An arginine on a loop of the Ras-associating domain of human Ras and Rab interactor 2 marks the site addressed here, flanked by a tyrosine, a strand and a largely acidic helix. The binder is an antibody Fv. All structures and binding effects are computed, not measured.

Target: FQNYLRVAFQEVNSGCTGKTLLVRPYITTEDVCQICAEKFKVGDPEEYSLFLFVDETWQQLAEDTYPQKIKAELHSRPQPHIFHFVYKRIKN

Starting design: VH: QVQLVQSGAEVKKPGASVKVSCKASGYTRGSIYIEWVRQAPRQGLEWMGEIILNIGVTRLNQKFKDRVTMTRDTSTSTVYMELSSLRSEDTAVYYCAREDPIRGMEYWGQGTLVTVSS VL: DIVMTQTPLSLSVTPGQPASISCRSSQSLQVAEDAQALYWYLHKPGQPPQLLIYEASNRASGVPDRFSGSGSGTDFTLKISRVEAEDVGVYYCMQSRGTNTTFGGGTKVEIK

Numbering is sequential along each chain, not an antibody scheme. Residues without a heavy-chain or light-chain label are the target's. Each variant is built on, and compared with, the best design so far.

The first variant combines light-chain V31M and E55Q, replacing a valine against Tyr4 and Leu22 and a glutamate paired with Lys39. The predicted effect on binding is negligible. The pose shifts, methionine retains only Leu22, and the salt bridge disappears, perhaps offset by a new one between heavy-chain Arg29 and Glu63.

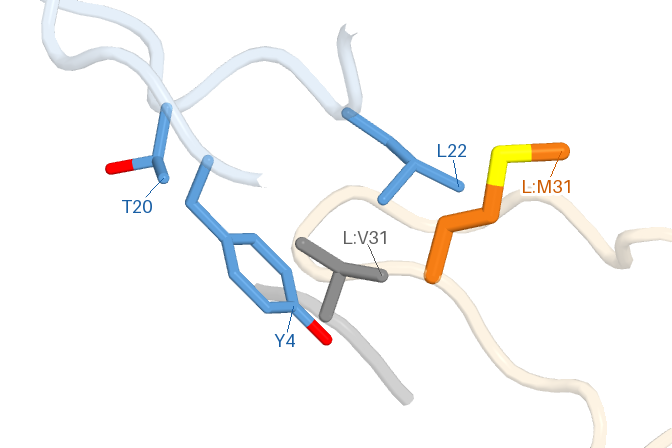
Light-chain V31M, old side chain gray and new orange, with target Tyr4, Thr20 and Leu22 in blue. The close-ups each come from a single predicted structure, whose polar contacts are dashed; the text follows the consensus of the predictions, so the two can differ.

Heavy-chain R29F and V57W replace an arginine paired with Glu30 and a valine against Tyr26. The variant is expected to fall far short of the starting design. No reliable pose emerges, so lost charge pairing and crowding at Tyr26 are only conjectures.

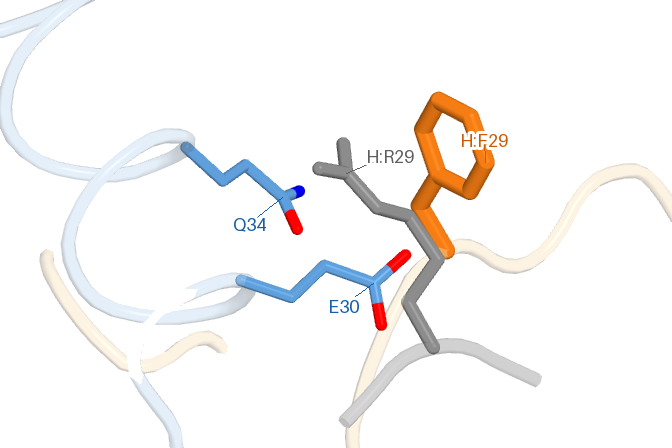
Heavy-chain R29F with target Glu30 and Gln34.

Heavy-chain I102R alters a contact with Ile35 and Glu38, and light-chain T101V a marginal one with Phe1. The modelled grip is about as tight as before. The arginine pairs with Glu38 but approaches Lys39, so attraction and repulsion may cancel.

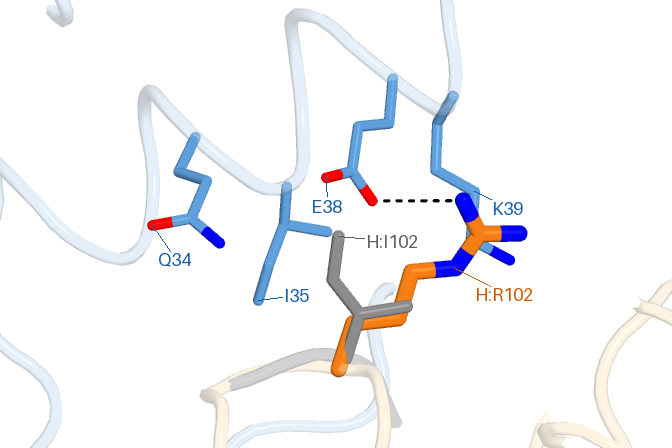
Heavy-chain I102R with target Ile35, Glu38 and Lys39.

Heavy-chain I102T changes the same isoleucine, while light-chain S96Q replaces a serine hydrogen-bonded to Gln2. The prediction is likely no change. Threonine still meets Ile35 and glutamine still bonds to Gln2, apparently preserving enough of both contacts.

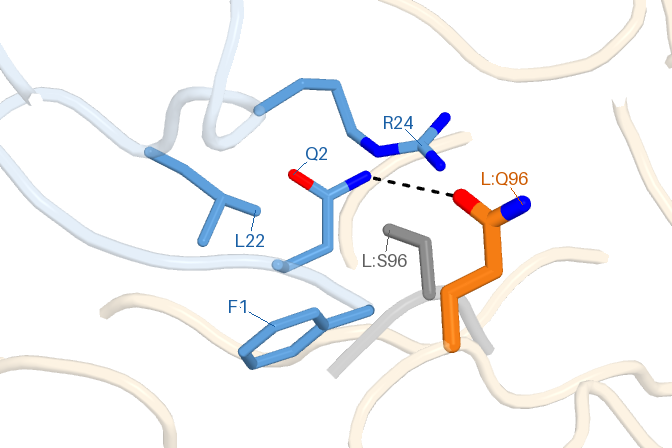
Light-chain S96Q with target Phe1 and Gln2.

Heavy-chain R59L removes an arginine touching Phe1 near Arg24, and light-chain D34Y an aspartate grazing Lys19 and Thr20. Predicted binding drops sharply. Removing a like charge beside Arg24 might seem helpful, but the pose is too uncertain to explain the result.

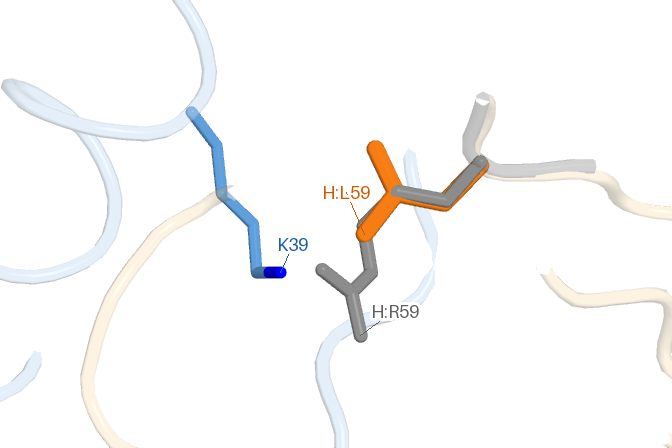
Heavy-chain R59L with target Lys39, the old binder laid onto the new pose.

Heavy-chain Y33D replaces a tyrosine that lies against Arg24 and Tyr26 and bonds to the latter's backbone; light-chain T99I replaces a threonine skimming Phe1. The variant is expected to roughly equal the starting design. Aspartate pairs with Arg24 and isoleucine rests on Phe1, possibly compensating for the lost ring.

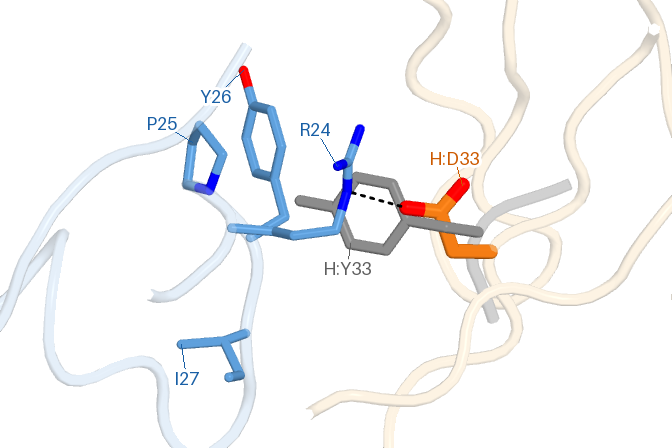
Heavy-chain Y33D with target Arg24 and Tyr26.

Heavy-chain L53F changes a residue without stable target contact, and light-chain S96D the serine bonded to Gln2. The computed grip is essentially unchanged. Aspartate keeps Gln2 and adds Phe1 contacts and an Arg24 salt bridge, gains perhaps balanced by the cost of desolvating a charge.

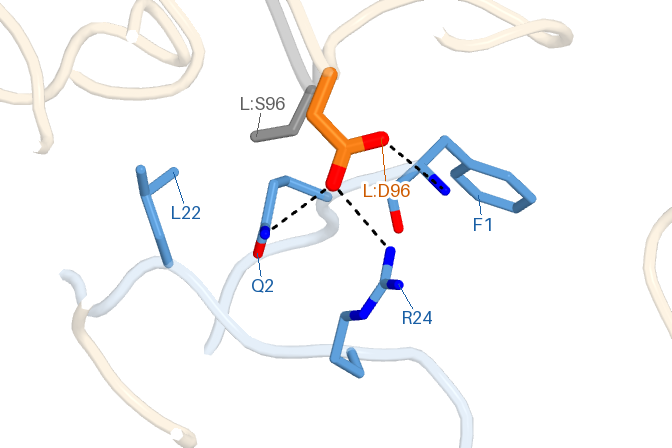
Light-chain S96D with target Phe1, Gln2 and Arg24.

Heavy-chain I52V shortens a side chain against Tyr26, and light-chain R97F replaces an arginine brushing Phe1 and Gln2. The prediction is better binding, and both are carried forward. The contacts do not explain this: valine only grazes Tyr26, and phenylalanine has no lasting target partner.

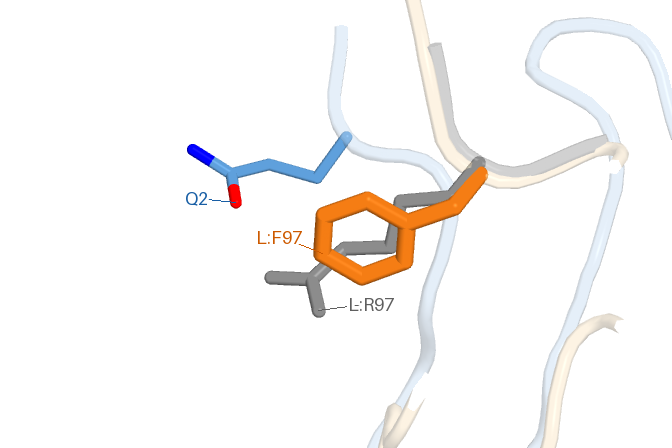
Light-chain R97F with target Gln2.

Heavy-chain Y33W enlarges the ring against Arg24 and Tyr26, while light-chain D34E lengthens an aspartate now paired with Lys19. Predicted binding is reduced. Tryptophan keeps the packing but not the backbone hydrogen bond, and the Lys19 bridge goes, as does that between heavy-chain Glu35 and Arg24. These polar losses may account for the decline.

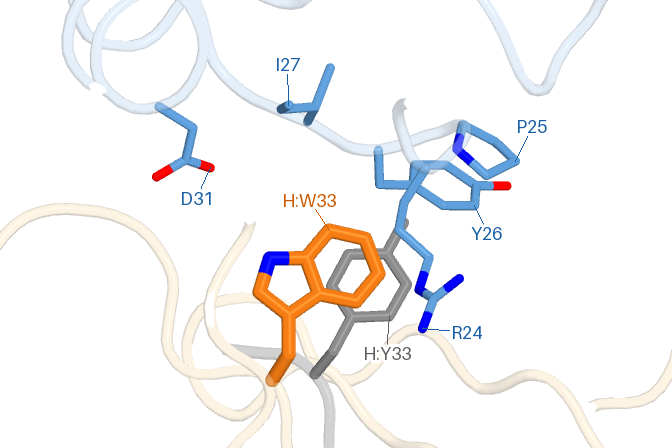
Heavy-chain Y33W with target Arg24 and Tyr26.

Heavy-chain E99Y and light-chain E55F replace glutamates paired with Arg24 and Lys39, respectively. The variant is expected to roughly match the best design so far. In a shifted pose, tyrosine hydrogen-bonds to Arg24 and the Leu22 backbone, plausibly standing in for a salt bridge, while phenylalanine skims Thr20 and Leu22.

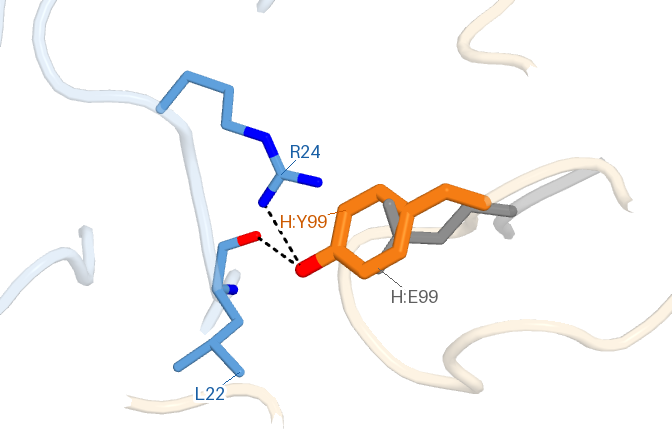
Heavy-chain E99Y with target Leu22 and Arg24, the old binder laid onto the new pose.

Heavy-chain I32R changes a residue with no persistent target contact, and light-chain A35L an alanine just reaching Thr20. The modelled grip is far tighter, and both are retained. Leucine lies along Thr20, Leu21 and Leu22, whereas arginine only brushes Asp31. Covering this largely hydrophobic strand is the likelier cause, although neither substitution is tested alone.

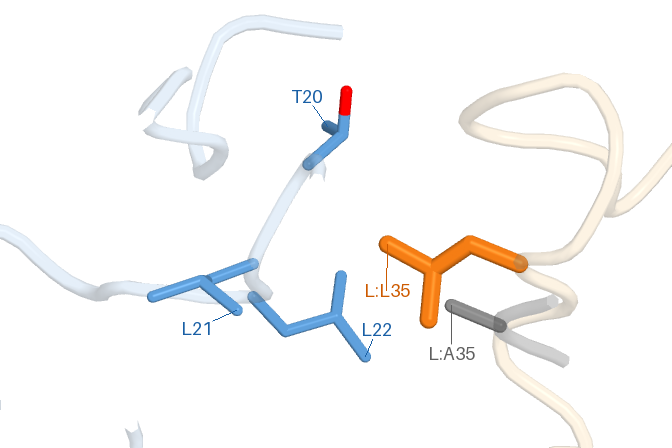
Light-chain A35L with target Thr20, Leu21 and Leu22.

Heavy-chain N54L replaces an asparagine grazing Tyr66, and light-chain V31I a valine against Phe1, Tyr4 and Leu22. The prediction is weaker binding. Leucine loses Tyr66, isoleucine keeps only Tyr4, and light-chain Leu35 leaves Thr20, suggesting a poorer fit along the strand.

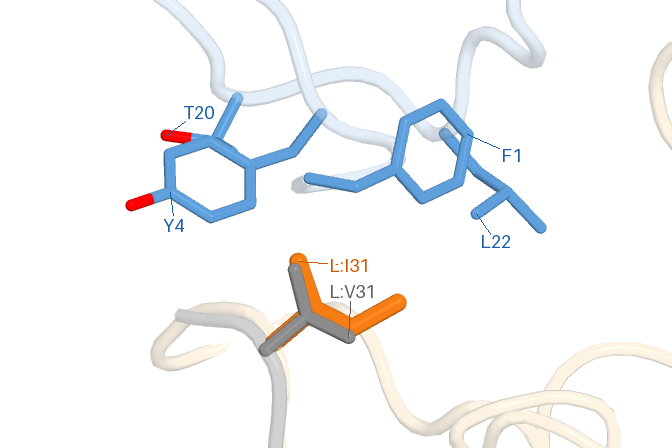
Light-chain V31I with target Tyr4, Thr20 and Leu22.

Heavy-chain R29G and E99Q remove the charges paired with Glu30 and Arg24. Predicted binding declines. Glycine hardly reaches Glu30, glutamine merely rests against Arg24, and heavy-chain Glu35 also loses its Arg24 bridge. Weaker charge complementarity is a plausible cause.

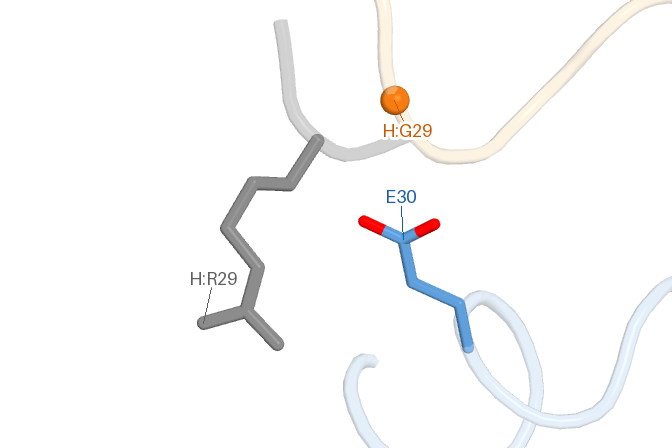
Heavy-chain R29G with target Glu30, the old binder laid onto the new pose.

Heavy-chain L53F, at a position still lacking stable contact, returns with heavy-chain I102V, which trims the side chain against Ile35 and Glu38. The variant is expected to slightly surpass the best design so far, and both are kept. Valine holds those contacts and adds Gln34, while phenylalanine remains unengaged. The smaller residue may seat better on the helix, though heavy-chain Arg29 also gains a bridge to Glu63.

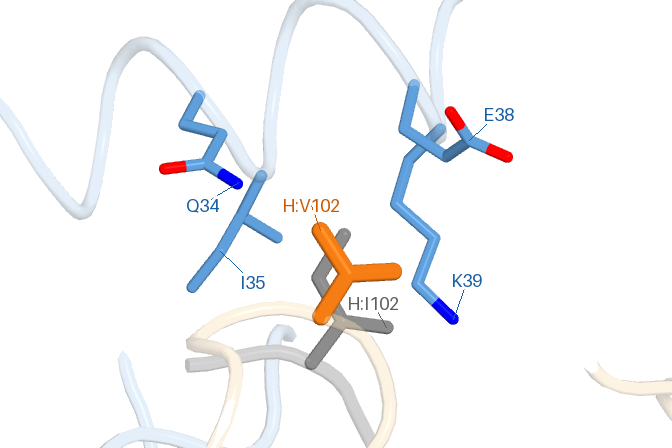
Heavy-chain I102V with target Gln34, Ile35 and Glu38.

Heavy-chain R29G and N54Q replace the arginine bridging Glu30 and Glu63 and an asparagine now hydrogen-bonded to Tyr66. The computed grip is looser. Both bridges and the hydrogen bond vanish, so either substitution could be responsible.

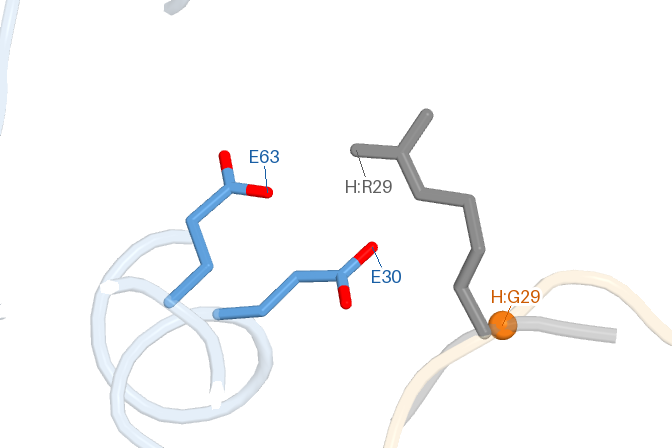
Heavy-chain R29G with target Glu30 and Glu63.

Light-chain V31F and F97Y alter the valine against Tyr4 and Leu22 and a ring without a steady partner. The prediction is little or no change. Phenylalanine keeps both contacts and adds Gln2, while tyrosine grazes Phe1 and Gln2. Light-chain Ala32 leaves Thr20, possibly cancelling any gain.

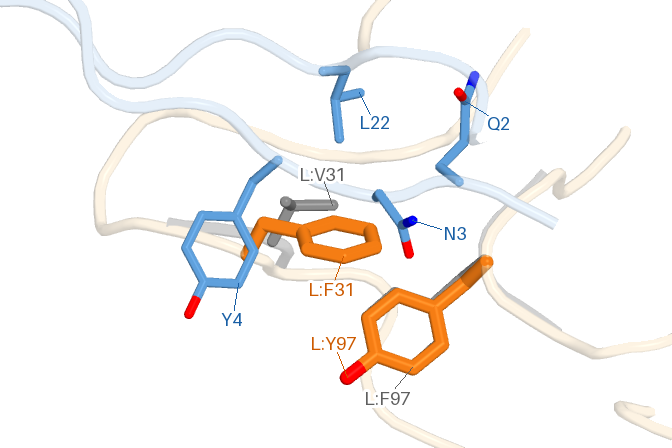
Light-chain V31F and F97Y with target Gln2, Tyr4 and Leu22.

Heavy-chain Y33E replaces the ring against Arg24 and Tyr26, and heavy-chain V102I the valine on Gln34, Ile35 and Glu38. Predicted binding weakens. Glutamate pairs with Arg24 but loses Tyr26, and isoleucine loses Gln34. Heavy-chain Glu35 and Glu50 also give up their Arg24 bridges, so the new acid may displace existing partners, which the shorter aspartate did not.

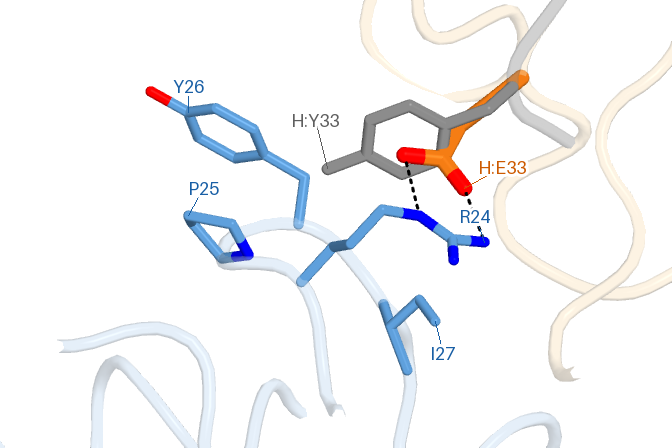
Heavy-chain Y33E with target Arg24 and Tyr26.

Heavy-chain N54Q and E99Q change the residues bonded to Tyr66 and paired with Arg24. The variant is expected to fall short of the best design so far. The Tyr66 hydrogen bond and Arg24 packing survive, pointing to the lost salt bridge as a probable cause.

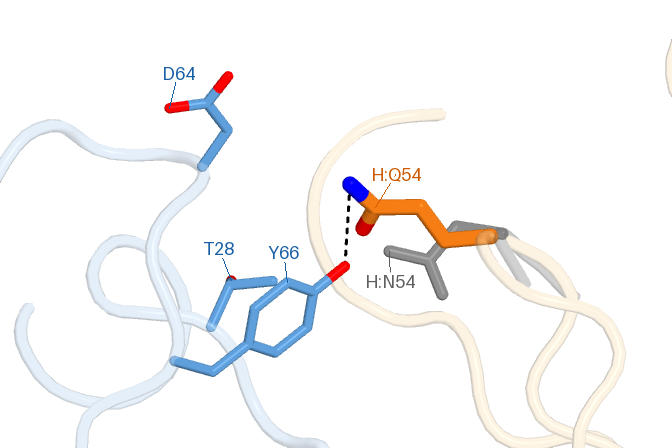
Heavy-chain N54Q with target Thr28, Asp64 and Tyr66.

The best design overall carries heavy-chain I32R, I52V, L53F and I102V with light-chain A35L and R97F. It is predicted to bind far better than the starting design, through a confidently modelled interface.

Final design: VH: QVQLVQSGAEVKKPGASVKVSCKASGYTRGSRYIEWVRQAPRQGLEWMGEIVFNIGVTRLNQKFKDRVTMTRDTSTSTVYMELSSLRSEDTAVYYCAREDPVRGMEYWGQGTLVTVSS VL: DIVMTQTPLSLSVTPGQPASISCRSSQSLQVAEDLQALYWYLHKPGQPPQLLIYEASNRASGVPDRFSGSGSGTDFTLKISRVEAEDVGVYYCMQSFGTNTTFGGGTKVEIK

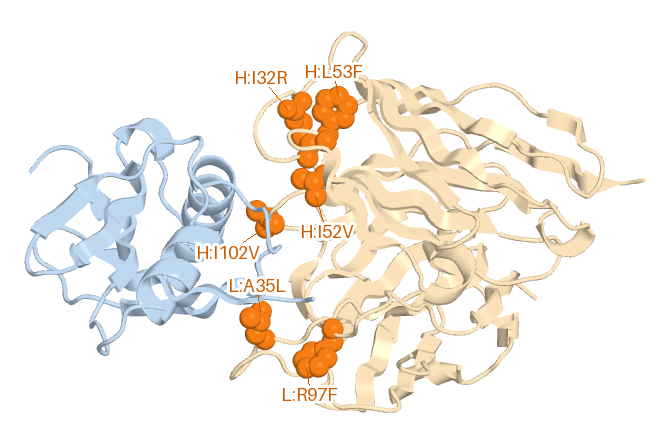
The final complex, target pale blue and binder pale orange, with side chains that differ from the start as orange spheres.

The predictions favor surrounding Arg24 with acids, here heavy-chain Glu35, Glu50 and Glu99. Tyr26 suits the ring and hydrogen bond of heavy-chain Tyr33, alongside aliphatic heavy-chain Val52, Ile55 and Val57. The strand from Thr20 to Leu22 favors hydrophobic cover from light-chain Val31, Ala32 and Leu35, the last arriving with the largest gain. The helix suits compact heavy-chain Pro101 and Val102, bordered by complementary charges: heavy-chain Arg29 for Glu30 and nearby Glu63, heavy-chain Arg103 for Glu38, and the more dispensable light-chain Glu55 for Lys39. Heavy-chain Asn54 supplies a hydrogen bond to Tyr66.

Because substitutions come in pairs, blame remains tentative. The predictions nonetheless disfavor replacing heavy-chain Arg29 or Asn54, placing glutamine at heavy-chain position 99, or placing tryptophan or glutamate at heavy-chain position 33, although variants with tyrosine at the former and aspartate at the latter hold level. The pairs most clearly to avoid are heavy-chain R29F with V57W, and heavy-chain R59L with light-chain D34Y.